The target, a DUF2267 domain-containing protein from Mycobacteriales: MANEFDTDDREFAYGVLRAWLHTLRDRLPVEAAAHFAAQLPDLIRGVFYAGWDPGGVPVKYNAEAYIARFAREANISHKDVDKAAGAVTAALLHFLPPAQVAKALDQLPNEIRVLLQPQA

The starting binder, an antibody Fv: VH: QVQLQQSGAELMKPGASVKISCKSTGYTFKKSAIEWIKQRPGHGLEWIGEISTDGGYTNYNEKFKGKATFTADTSSNTAYMQLSSLTFEDSAVYYCARDNIRDDPYGMDYWGQGTSVTVSS VL: DIVMTQSPSSLSASLGGRVTITCKASQDIDKYLGWYQHRPGKGPRLLIHYSSRLAPGIPSRFSGGGSGRDYSFNISNLEPEDIATYYCLQYDDGRTFGGGTKLEIK

Modelled complex:
Amino acid sequence: MANEFDTDDREFAYGVLRAWLHTLRDRLPVEAAAHFAAQLPDLIRGVFYAGWDPGGVPVKYNAEAYIARFAREANISHKDVDKAAGAVTAALLHFLPPAQVAKALDQLPNEIRVLLQPQA
Amino acid sequence: QVQLQQSGAELMKPGASVKISCKSTGYTFKKSAIEWIKQRPGHGLEWIGEISTDGGYTNYNEKFKGKATFTADTSSNTAYMQLSSLTFEDSAVYYCARDNIRDDPYGMDYWGQGTSVTVSS
Amino acid sequence: DIVMTQSPSSLSASLGGRVTITCKASQDIDKYLGWYQHRPGKGPRLLIHYSSRLAPGIPSRFSGGGSGRDYSFNISNLEPEDIATYYCLQYDDGRTFGGGTKLEIK
Repeated sequence: MANEFDTDDREFAYGVLRAWLHTLRDRLPVEAAAHFAAQLPDLIRGVFYAGWDPGGVPVKYNAEAYIARFAREANISHKDVDKAAGAVTAALLHFLPPAQVAKALDQLPNEIRVLLQPQA
Repeated sequence: QVQLQQSGAELMKPGASVKISCKSTGYTFKKSAIEWIKQRPGHGLEWIGEISTDGGYTNYNEKFKGKATFTADTSSNTAYMQLSSLTFEDSAVYYCARDNIRDDPYGMDYWGQGTSVTVSS
Repeated sequence: DIVMTQSPSSLSASLGGRVTITCKASQDIDKYLGWYQHRPGKGPRLLIHYSSRLAPGIPSRFSGGGSGRDYSFNISNLEPEDIATYYCLQYDDGRTFGGGTKLEIK
């Protein structure tokens, strides 16, 4: 995770990771969220579940609302969301099976899924 | 009906601290954010920061880091802002506002009535 | 930090008339801009969000537009209750109010 950001920006990296986890979690149905979370390292799984309201998911927001929620939680400009989201996805692929990440992302509308793809 | 009710006017001495409350009714408090805004006499509006009641994170305007501290009590649907080490420049009207972070429209759609803080020796 | 330059700082117009207020951002804010009305003796209220989207319950005589760094706000068919100070607010990165525009009706 820290390898995608310099070490002086650990607080920034955590904020972006948290936003990534929470915006994905809340867009997924409960079963898909739980299945994805089972693949996470223990500490990241704790972050994933923090503040989760499973009775209120999936929150069916569109790409615009997704970007707004991500930017606000990560405290970054809206225009930086796709770069930040792609960076988190790339970092998580060092620890997670690509097929399981793809399975979770396939639950999303195409315009949101594209934002989460690692930058080529 | 959405309402934000703020605590009453405060007369304070320099160096003291003050805590302003903002009680919400008529909506789901836990799924929003509370924004805090300052207006000095003869000046415009200035954003202090926010506290999310959906996940609990805070964001502060850099100018107010160390000056303002936000908390929230979901059992009473009340947000708080504490201002520390008060100076004359902290004399202002302070507003709280609800920001709907889950649904359109995005923005500060409901505001409190304002709380006047006066700092004088 | 994103600076918002709002103009004019004050403005006088006739009932039934039309006014235009502008805000310029120090960088591209991609339409993440709202417009707020602050009437004397009342709390502020949201009129427009995302540059041009009217908030619920706001009359269509209020309108907004713009993109990038340059944004405008219009009131047509001015009414006495429109006497207020108007603010833009960028919310792309943090939040920054413009300096405000005090509207008077002559």

The site is a mostly helical surface rich in charged side chains. The target's Arg72 faces an acidic cluster of VH Glu35, Glu50 and Asp99, while VL Tyr32, Asp92 and Asp93 meet the target's Ser77 and His78. Off to one side, VL Arg53 forms a salt bridge with the target's Glu64.

Binder residues are marked VH or VL and numbered sequentially along each chain; unmarked residues belong to the target. Every structure and outcome here is a computational prediction, and none comes from an assay. Each trial is compared with the parent, the best design up to that point.

Trial 1, VH p.Tyr57Thr, is predicted to bind much worse. The parent's tyrosine, in CDR-H2, lies against Glu73, and the variant yields no reliable model of the complex. A short, branched threonine probably cannot replace the reach and broad face of the ring. The starting design remains the parent.

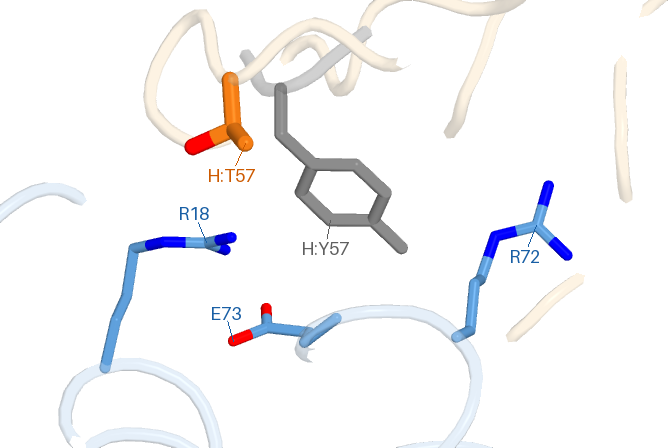
VH p.Tyr57Thr beside Arg18, Arg72 and Glu73, with the old side chain in gray, the new one in orange and target residues in blue. In every panel, a dashed line is a polar contact in that particular model; the text goes by what most predictions agree on, which may be fewer bonds.

Trial 2 combines VH p.Tyr106Gln with VL p.Tyr91Lys and is predicted to destabilize the complex. VH Tyr106 rests on Ala65, and VL Tyr91 grazes His78. The variant cannot be placed with confidence, but trading rings for flexible polar chains plausibly costs packing. Neither mutation is kept.

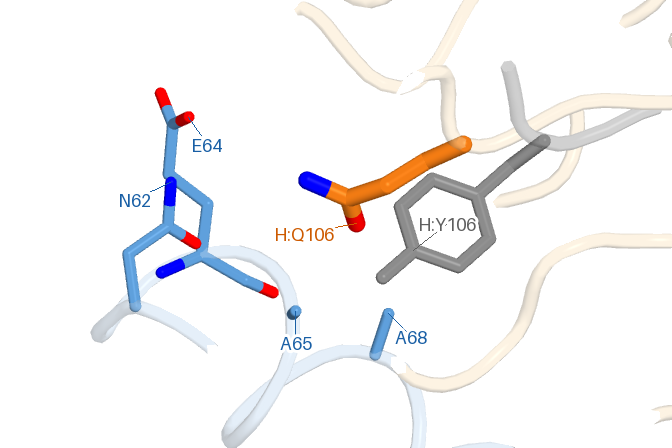
VH p.Tyr106Gln with Asn62, Glu64, Ala65 and Ala68.

In trial 3, VL p.Tyr32Thr/p.Arg95Lys gives much worse predicted binding. Threonine removes the ring that sits against His78, while lysine preserves the positive charge that VL Arg95 holds close to Arg72. The lost ring is the likelier cause, though there is no dependable structure to check. Both are dropped.

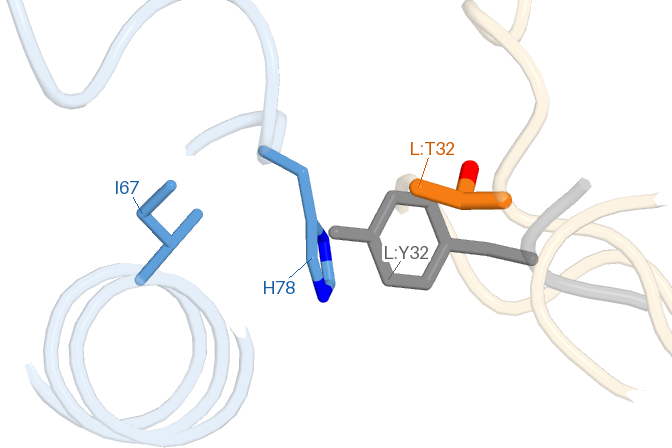
VL p.Tyr32Thr with Ile67 and His78.

Trial 4, VH p.Gly56Ser, is predicted to stabilize the complex. Glycine has no consistent contact with the target, whereas serine brushes Arg18, His22 and Glu73, and VH Glu50 now lies against Arg72. A small polar side chain seems to suit this charged edge, and it may also steady CDR-H2. This design becomes the parent.

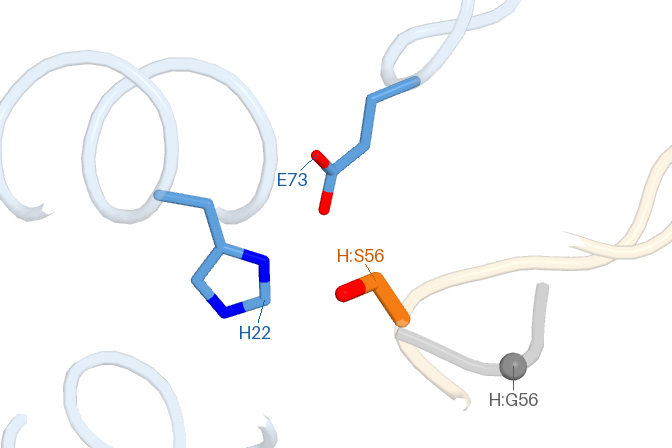
VH p.Gly56Ser with His22 and Glu73.

Trial 5 brings in VH p.Tyr57Phe/p.Thr58Ile/p.Ile101Leu, and the design is predicted to bind better. VH Phe57 gives up the tyrosine's hydrogen bond to Arg72 but still covers Arg72 and Glu73, so the hydroxyl appears dispensable. VH position 58 has no steady contact before or after, and VH Leu101 touches Arg69 and Arg72 more lightly than isoleucine does.

Farther away, VL Asp30 settles against Lys79, and VL Tyr91 and Asp92 gain backbone hydrogen bonds to His78, although VL Asp92 loses other bonds to Ser77 and His78. The gain cannot be assigned to any one mutation, and all three carry forward.

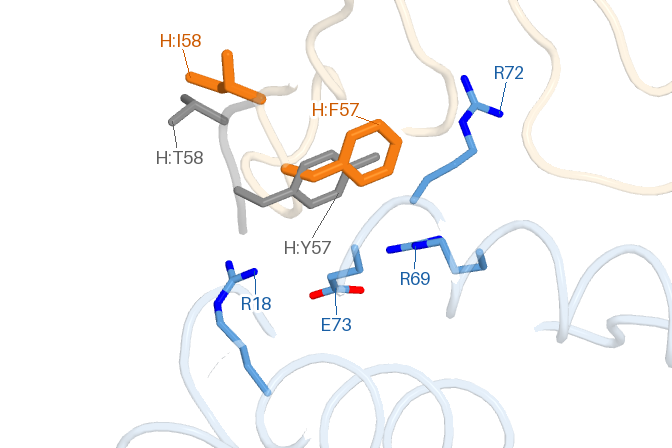
VH p.Tyr57Phe/p.Thr58Ile with Arg18, Arg69, Arg72 and Glu73.

Trial 6, VH p.Phe57Leu/p.Arg102Lys, is predicted to destabilize the complex severely. Leucine still reaches Glu73 but no longer covers Arg72, and lysine loses the arginine's contact with Val59. The salt bridge from VH Asp54 to Arg69 also disappears. A flat ring may fit against Arg72 better than a branched aliphatic group, though the two mutations are confounded here. The parent stands.

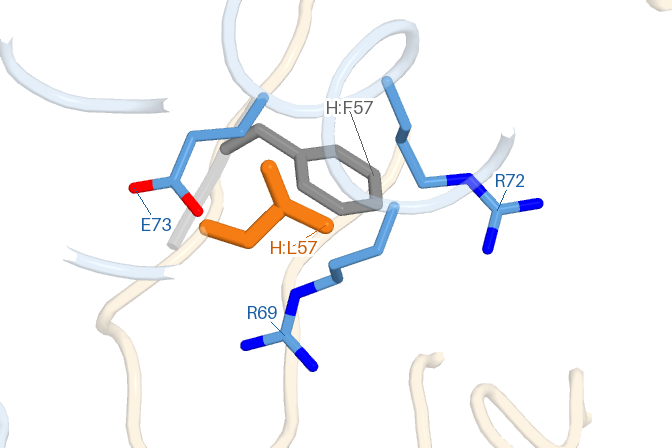
VH p.Phe57Leu with Arg69, Arg72 and Glu73.

For trial 7, VH p.Asp54His/p.Phe57Met plus VL p.Tyr91Ile, predicted binding is much worse. Histidine gives up the salt bridge to Arg69 and only skims Gly51. Methionine keeps contact with both Arg72 and Glu73, but VL Ile91 loses the backbone hydrogen bond to His78, and VL Asp28 and Asp30 let go of Lys79. The damage appears spread across both chains, and none of these mutations is retained.

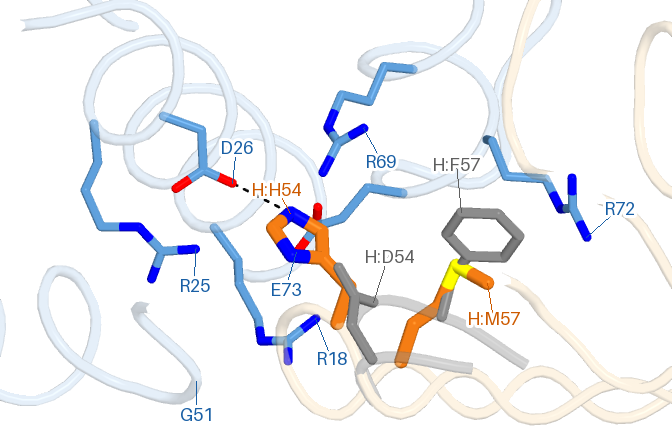
VH p.Asp54His/p.Phe57Met with nearby target residues including Gly51, Arg69, Arg72 and Glu73.

Trial 8, VH p.Ala33Asp/p.Phe57Gln/p.Tyr106His, is predicted to bind far worse. In the parent, VH Ala33 just reaches Arg72, VH Phe57 covers Arg72 and Glu73, and VH Tyr106 has no steady contact. No trustworthy structure emerges for the variant. Losing the VH Phe57 ring fits the earlier pattern, and another acid may crowd the cluster around Arg72. The set is discarded.

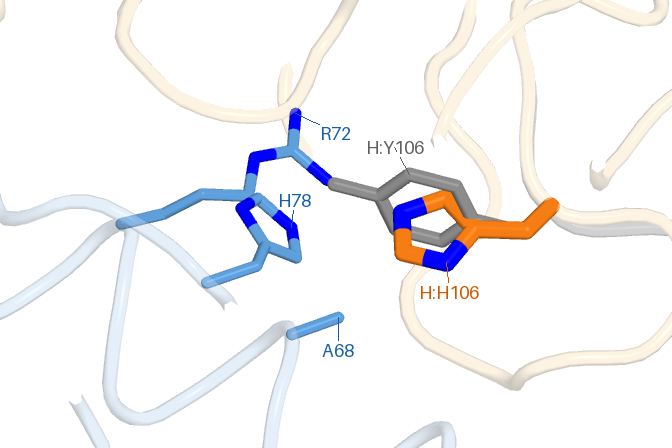
VH p.Tyr106His laid onto the parent's pose, with Ala68, Arg72 and His78.

Pairing VH p.Ser56Asn with VL p.Tyr32Lys in trial 9 is predicted to destabilize the complex strongly. In the current parent, VH Ser56 hydrogen-bonds to Arg69, bonds to Arg18 through its backbone and rests on Glu73. Asparagine may be too bulky there, while VL Lys32 replaces the ring against His78 with a positive charge near Lys79. With no reliable model, both explanations are tentative. The parent is unchanged.

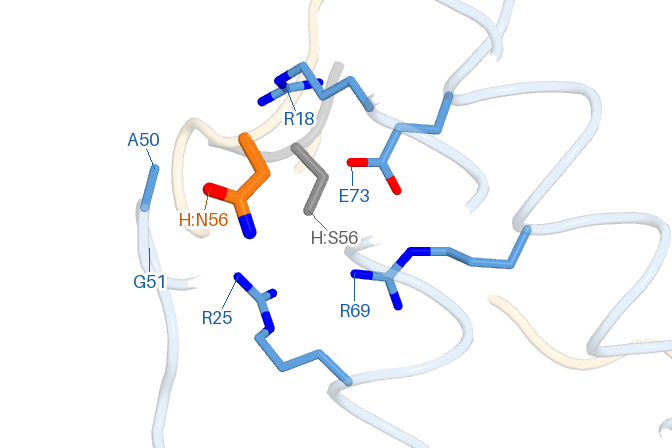
VH p.Ser56Asn laid onto the parent's pose, with target residues including Arg18, Arg69 and Glu73.

Trial 10 joins VH p.Lys31Asp to VL p.Arg95Gln, and predicted binding improves. VL Arg95 holds a like charge near Arg72, whereas neutral glutamine touches it lightly. VH position 31 shifts from a glancing contact with Gly56 to one with Arg69, and VH Lys30 gains a salt bridge to Asp53. Both mutations remove positive charge near the target's arginines, which probably eases repulsion, though their shares cannot be separated. The pair enters the parent.

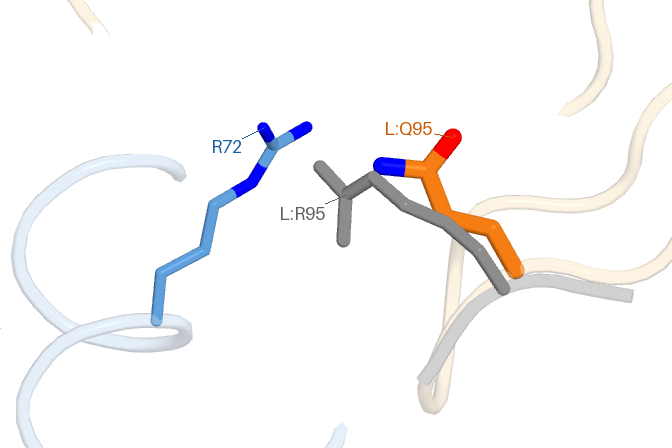
VL p.Arg95Gln with Arg72.

In trial 11, VH p.Asp99Met with VL p.Asp92Tyr is predicted to bind much worse. Methionine lies against Arg72 but cannot replace the aspartate's salt bridge. VL Asp92, in this parent, forms a salt bridge with Lys79 and hydrogen-bonds to the backbone of His78 and Lys79. Tyrosine keeps some of that bonding but loses the charge pair, and CDR-L1 loses its contacts with Lys79. New packing on Glu64 by VL Tyr32 and Tyr50 apparently does not compensate, and both mutations are dropped.

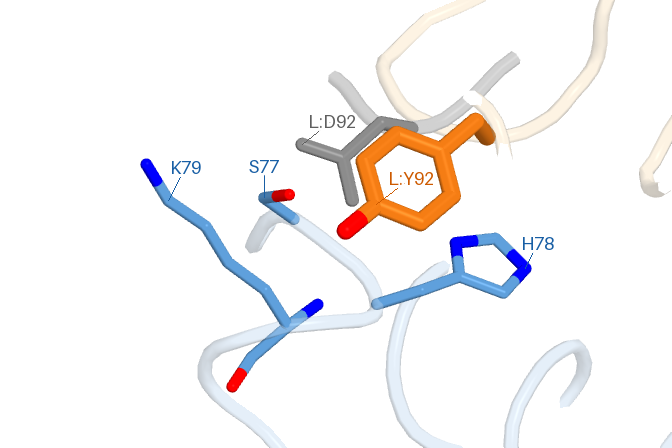
VL p.Asp92Tyr with Ser77, His78 and Lys79.

Trial 12, VL p.Asp92Asn alone, is predicted to destabilize the complex greatly. The variant has no convincing placement on the target. Asparagine is nearly the same shape as aspartate, but it is neutral and swaps an accepting oxygen for a donor group. That points to the carboxylate itself, which can both pair with Lys79 and accept backbone hydrogen bonds. Aspartate stays.

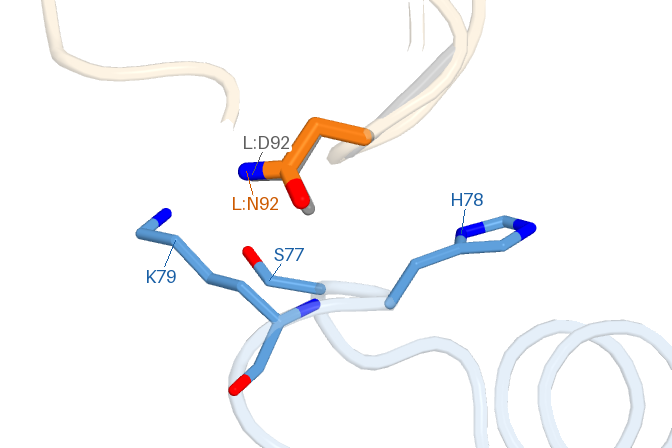
VL p.Asp92Asn laid onto the parent's pose, with Ser77, His78 and Lys79.

Trial 13, VH p.Arg102Lys with VL p.Asp93Thr, leaves predicted binding about the same. Lysine rests on Tyr61 instead of Val59, and threonine only brushes Ile76 and Ser77, where aspartate sits firmly against Ser77. Both positions seem tolerant, which suggests that VH p.Phe57Leu was the main liability in trial 6. The parent is kept.

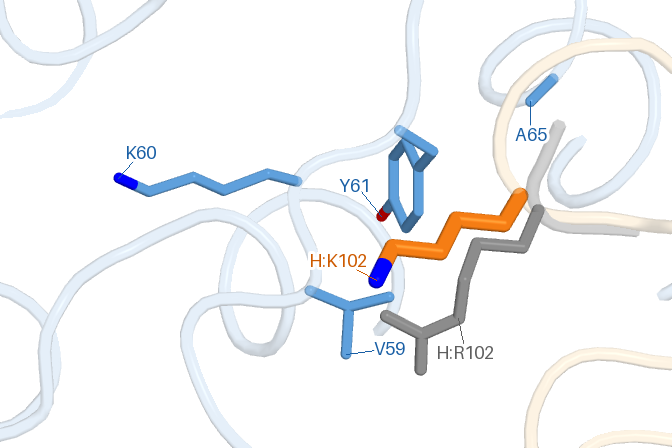
VH p.Arg102Lys with Val59, Lys60, Tyr61 and Ala65.

Trial 14 combines VH p.Glu35Arg with VL p.Tyr32Asp/p.Asp92Ser and is predicted to bind worse. The VH mutation turns a salt bridge with Arg72 into a pairing of like charges. VL Asp32 hydrogen-bonds to His78 but lacks the tyrosine's contact with Lys79, and VL Ser92 keeps only a backbone-to-backbone bond with His78. The contacts do not clearly explain why the penalty is milder than for VL p.Asp92Asn alone. Nothing carries forward.

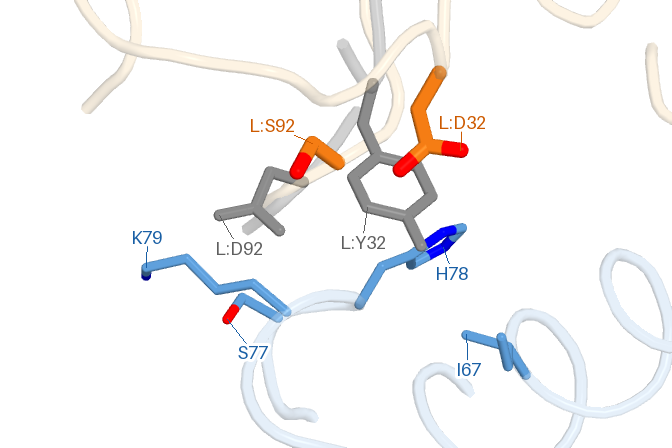
VL p.Tyr32Asp/p.Asp92Ser with Ile67, Ser77, His78 and Lys79.

With VL p.Asp92Gln, in trial 15, the design is predicted to bind far worse. No reliable structure results. Glutamine is neutral and longer than aspartate, so it presumably forfeits the Lys79 salt bridge and may overshoot the backbone groups beside it. The parent keeps its aspartate.

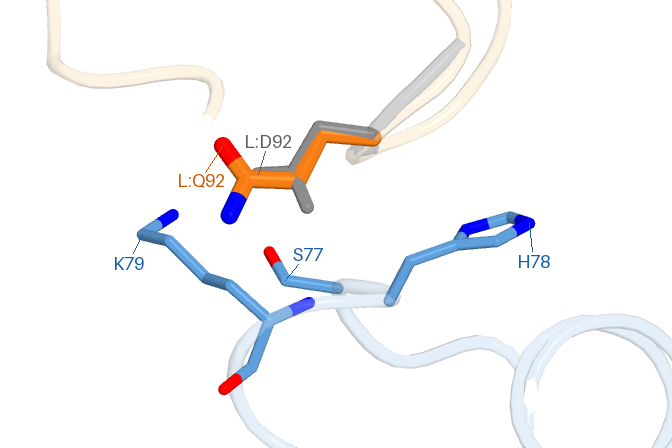
VL p.Asp92Gln laid onto the parent's pose, with Ser77, His78 and Lys79.

Trial 16, VH p.Asn59His with VL p.Asp92Ala, is predicted to destabilize the complex sharply. Histidine preserves the asparagine's hydrogen bond to the Arg72 backbone and adds some packing. Alanine still bonds to Ser77 and His78 through its own backbone, but the salt bridge is gone, and VL Asp30 and Tyr32 lose contact with Lys79. The missing carboxylate is the likelier cause, and neither mutation is adopted.

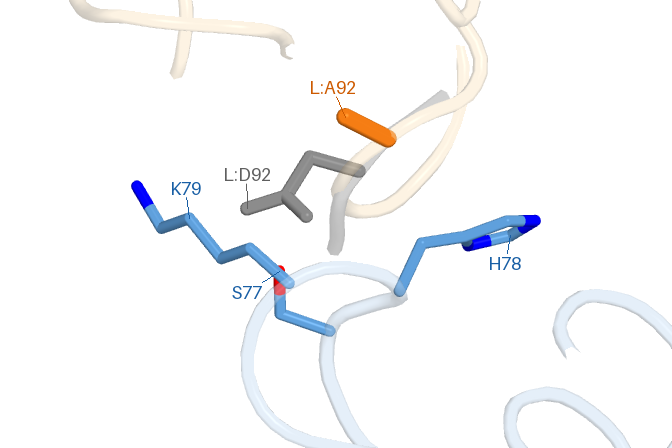
VL p.Asp92Ala with Ser77, His78 and Lys79.

Trial 17, VH p.Ser52Gly/p.Arg102Ile, is predicted to bind better. VH position 52 has no steady target contact with either residue. VH Ile102 leaves the arginine's contact with Val59, lies against Tyr61 and forms a backbone-to-backbone hydrogen bond with Asn62. A nonpolar side chain plausibly suits the tyrosine ring while removing more positive charge near Arg69, though the glycine could contribute by reshaping CDR-H2. Both mutations are kept.

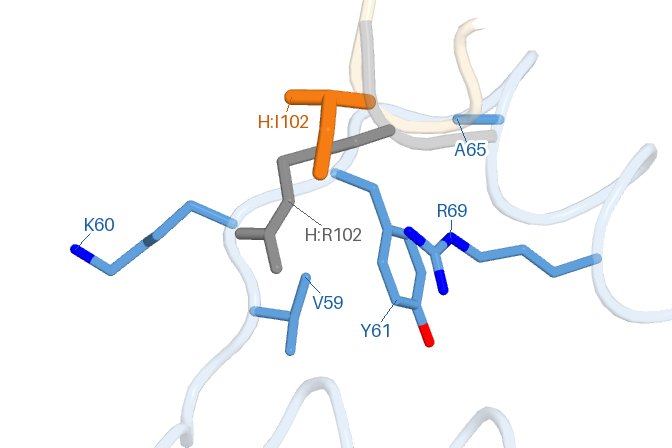
VH p.Arg102Ile with Val59, Lys60, Tyr61, Ala65 and Arg69.

That design is the best overall. It carries VH p.Lys31Asp/p.Ser52Gly/p.Gly56Ser/p.Tyr57Phe/p.Thr58Ile/p.Ile101Leu/p.Arg102Ile and VL p.Arg95Gln, and it is predicted to bind far better than the start, with a confidently modelled interface.

Its sequence: VH: QVQLQQSGAELMKPGASVKISCKSTGYTFKDSAIEWIKQRPGHGLEWIGEIGTDGSFINYNEKFKGKATFTADTSSNTAYMQLSSLTFEDSAVYYCARDNLIDDPYGMDYWGQGTSVTVSS VL: DIVMTQSPSSLSASLGGRVTITCKASQDIDKYLGWYQHRPGKGPRLLIHYSSRLAPGIPSRFSGGGSGRDYSFNISNLEPEDIATYYCLQYDDGQTFGGGTKLEIK

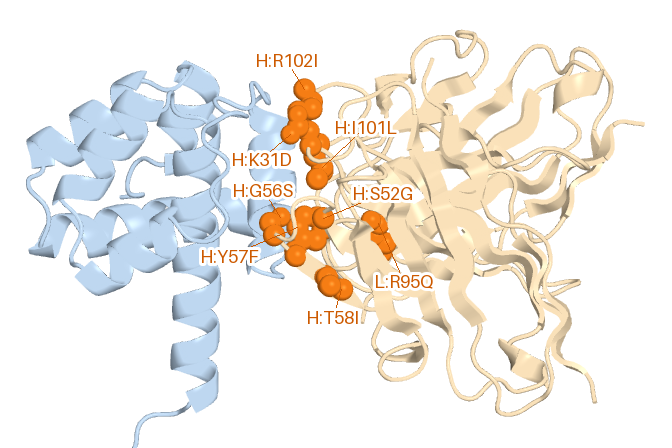
The final complex, with the target in pale blue, the binder in pale orange and side chains that differ from the start as orange spheres.

The predictions favor a binder built around two anchors on this target. At Arg72, they favor the acids VH Glu35, Glu50 and Asp99, together with an aromatic ring at VH position 57 covering Arg72 and Glu73. At the target's stretch from Ser77 to Lys79, they favor aspartate at VL position 92, where even the closest neutral substitute fares badly. VL Tyr32 and Tyr91 appear to support it, although they were only changed alongside other residues.

Around those anchors, the predictions favor a small serine at VH position 56 and, as parts of combined changes, aspartate at VH 31, isoleucine at VH 102 against Tyr61 and a neutral residue at VL 95. They argue against positive charge near Arg69 and Arg72, against replacing the interface's aromatic rings with small or flexible side chains, and against trading a salt bridge for packing alone.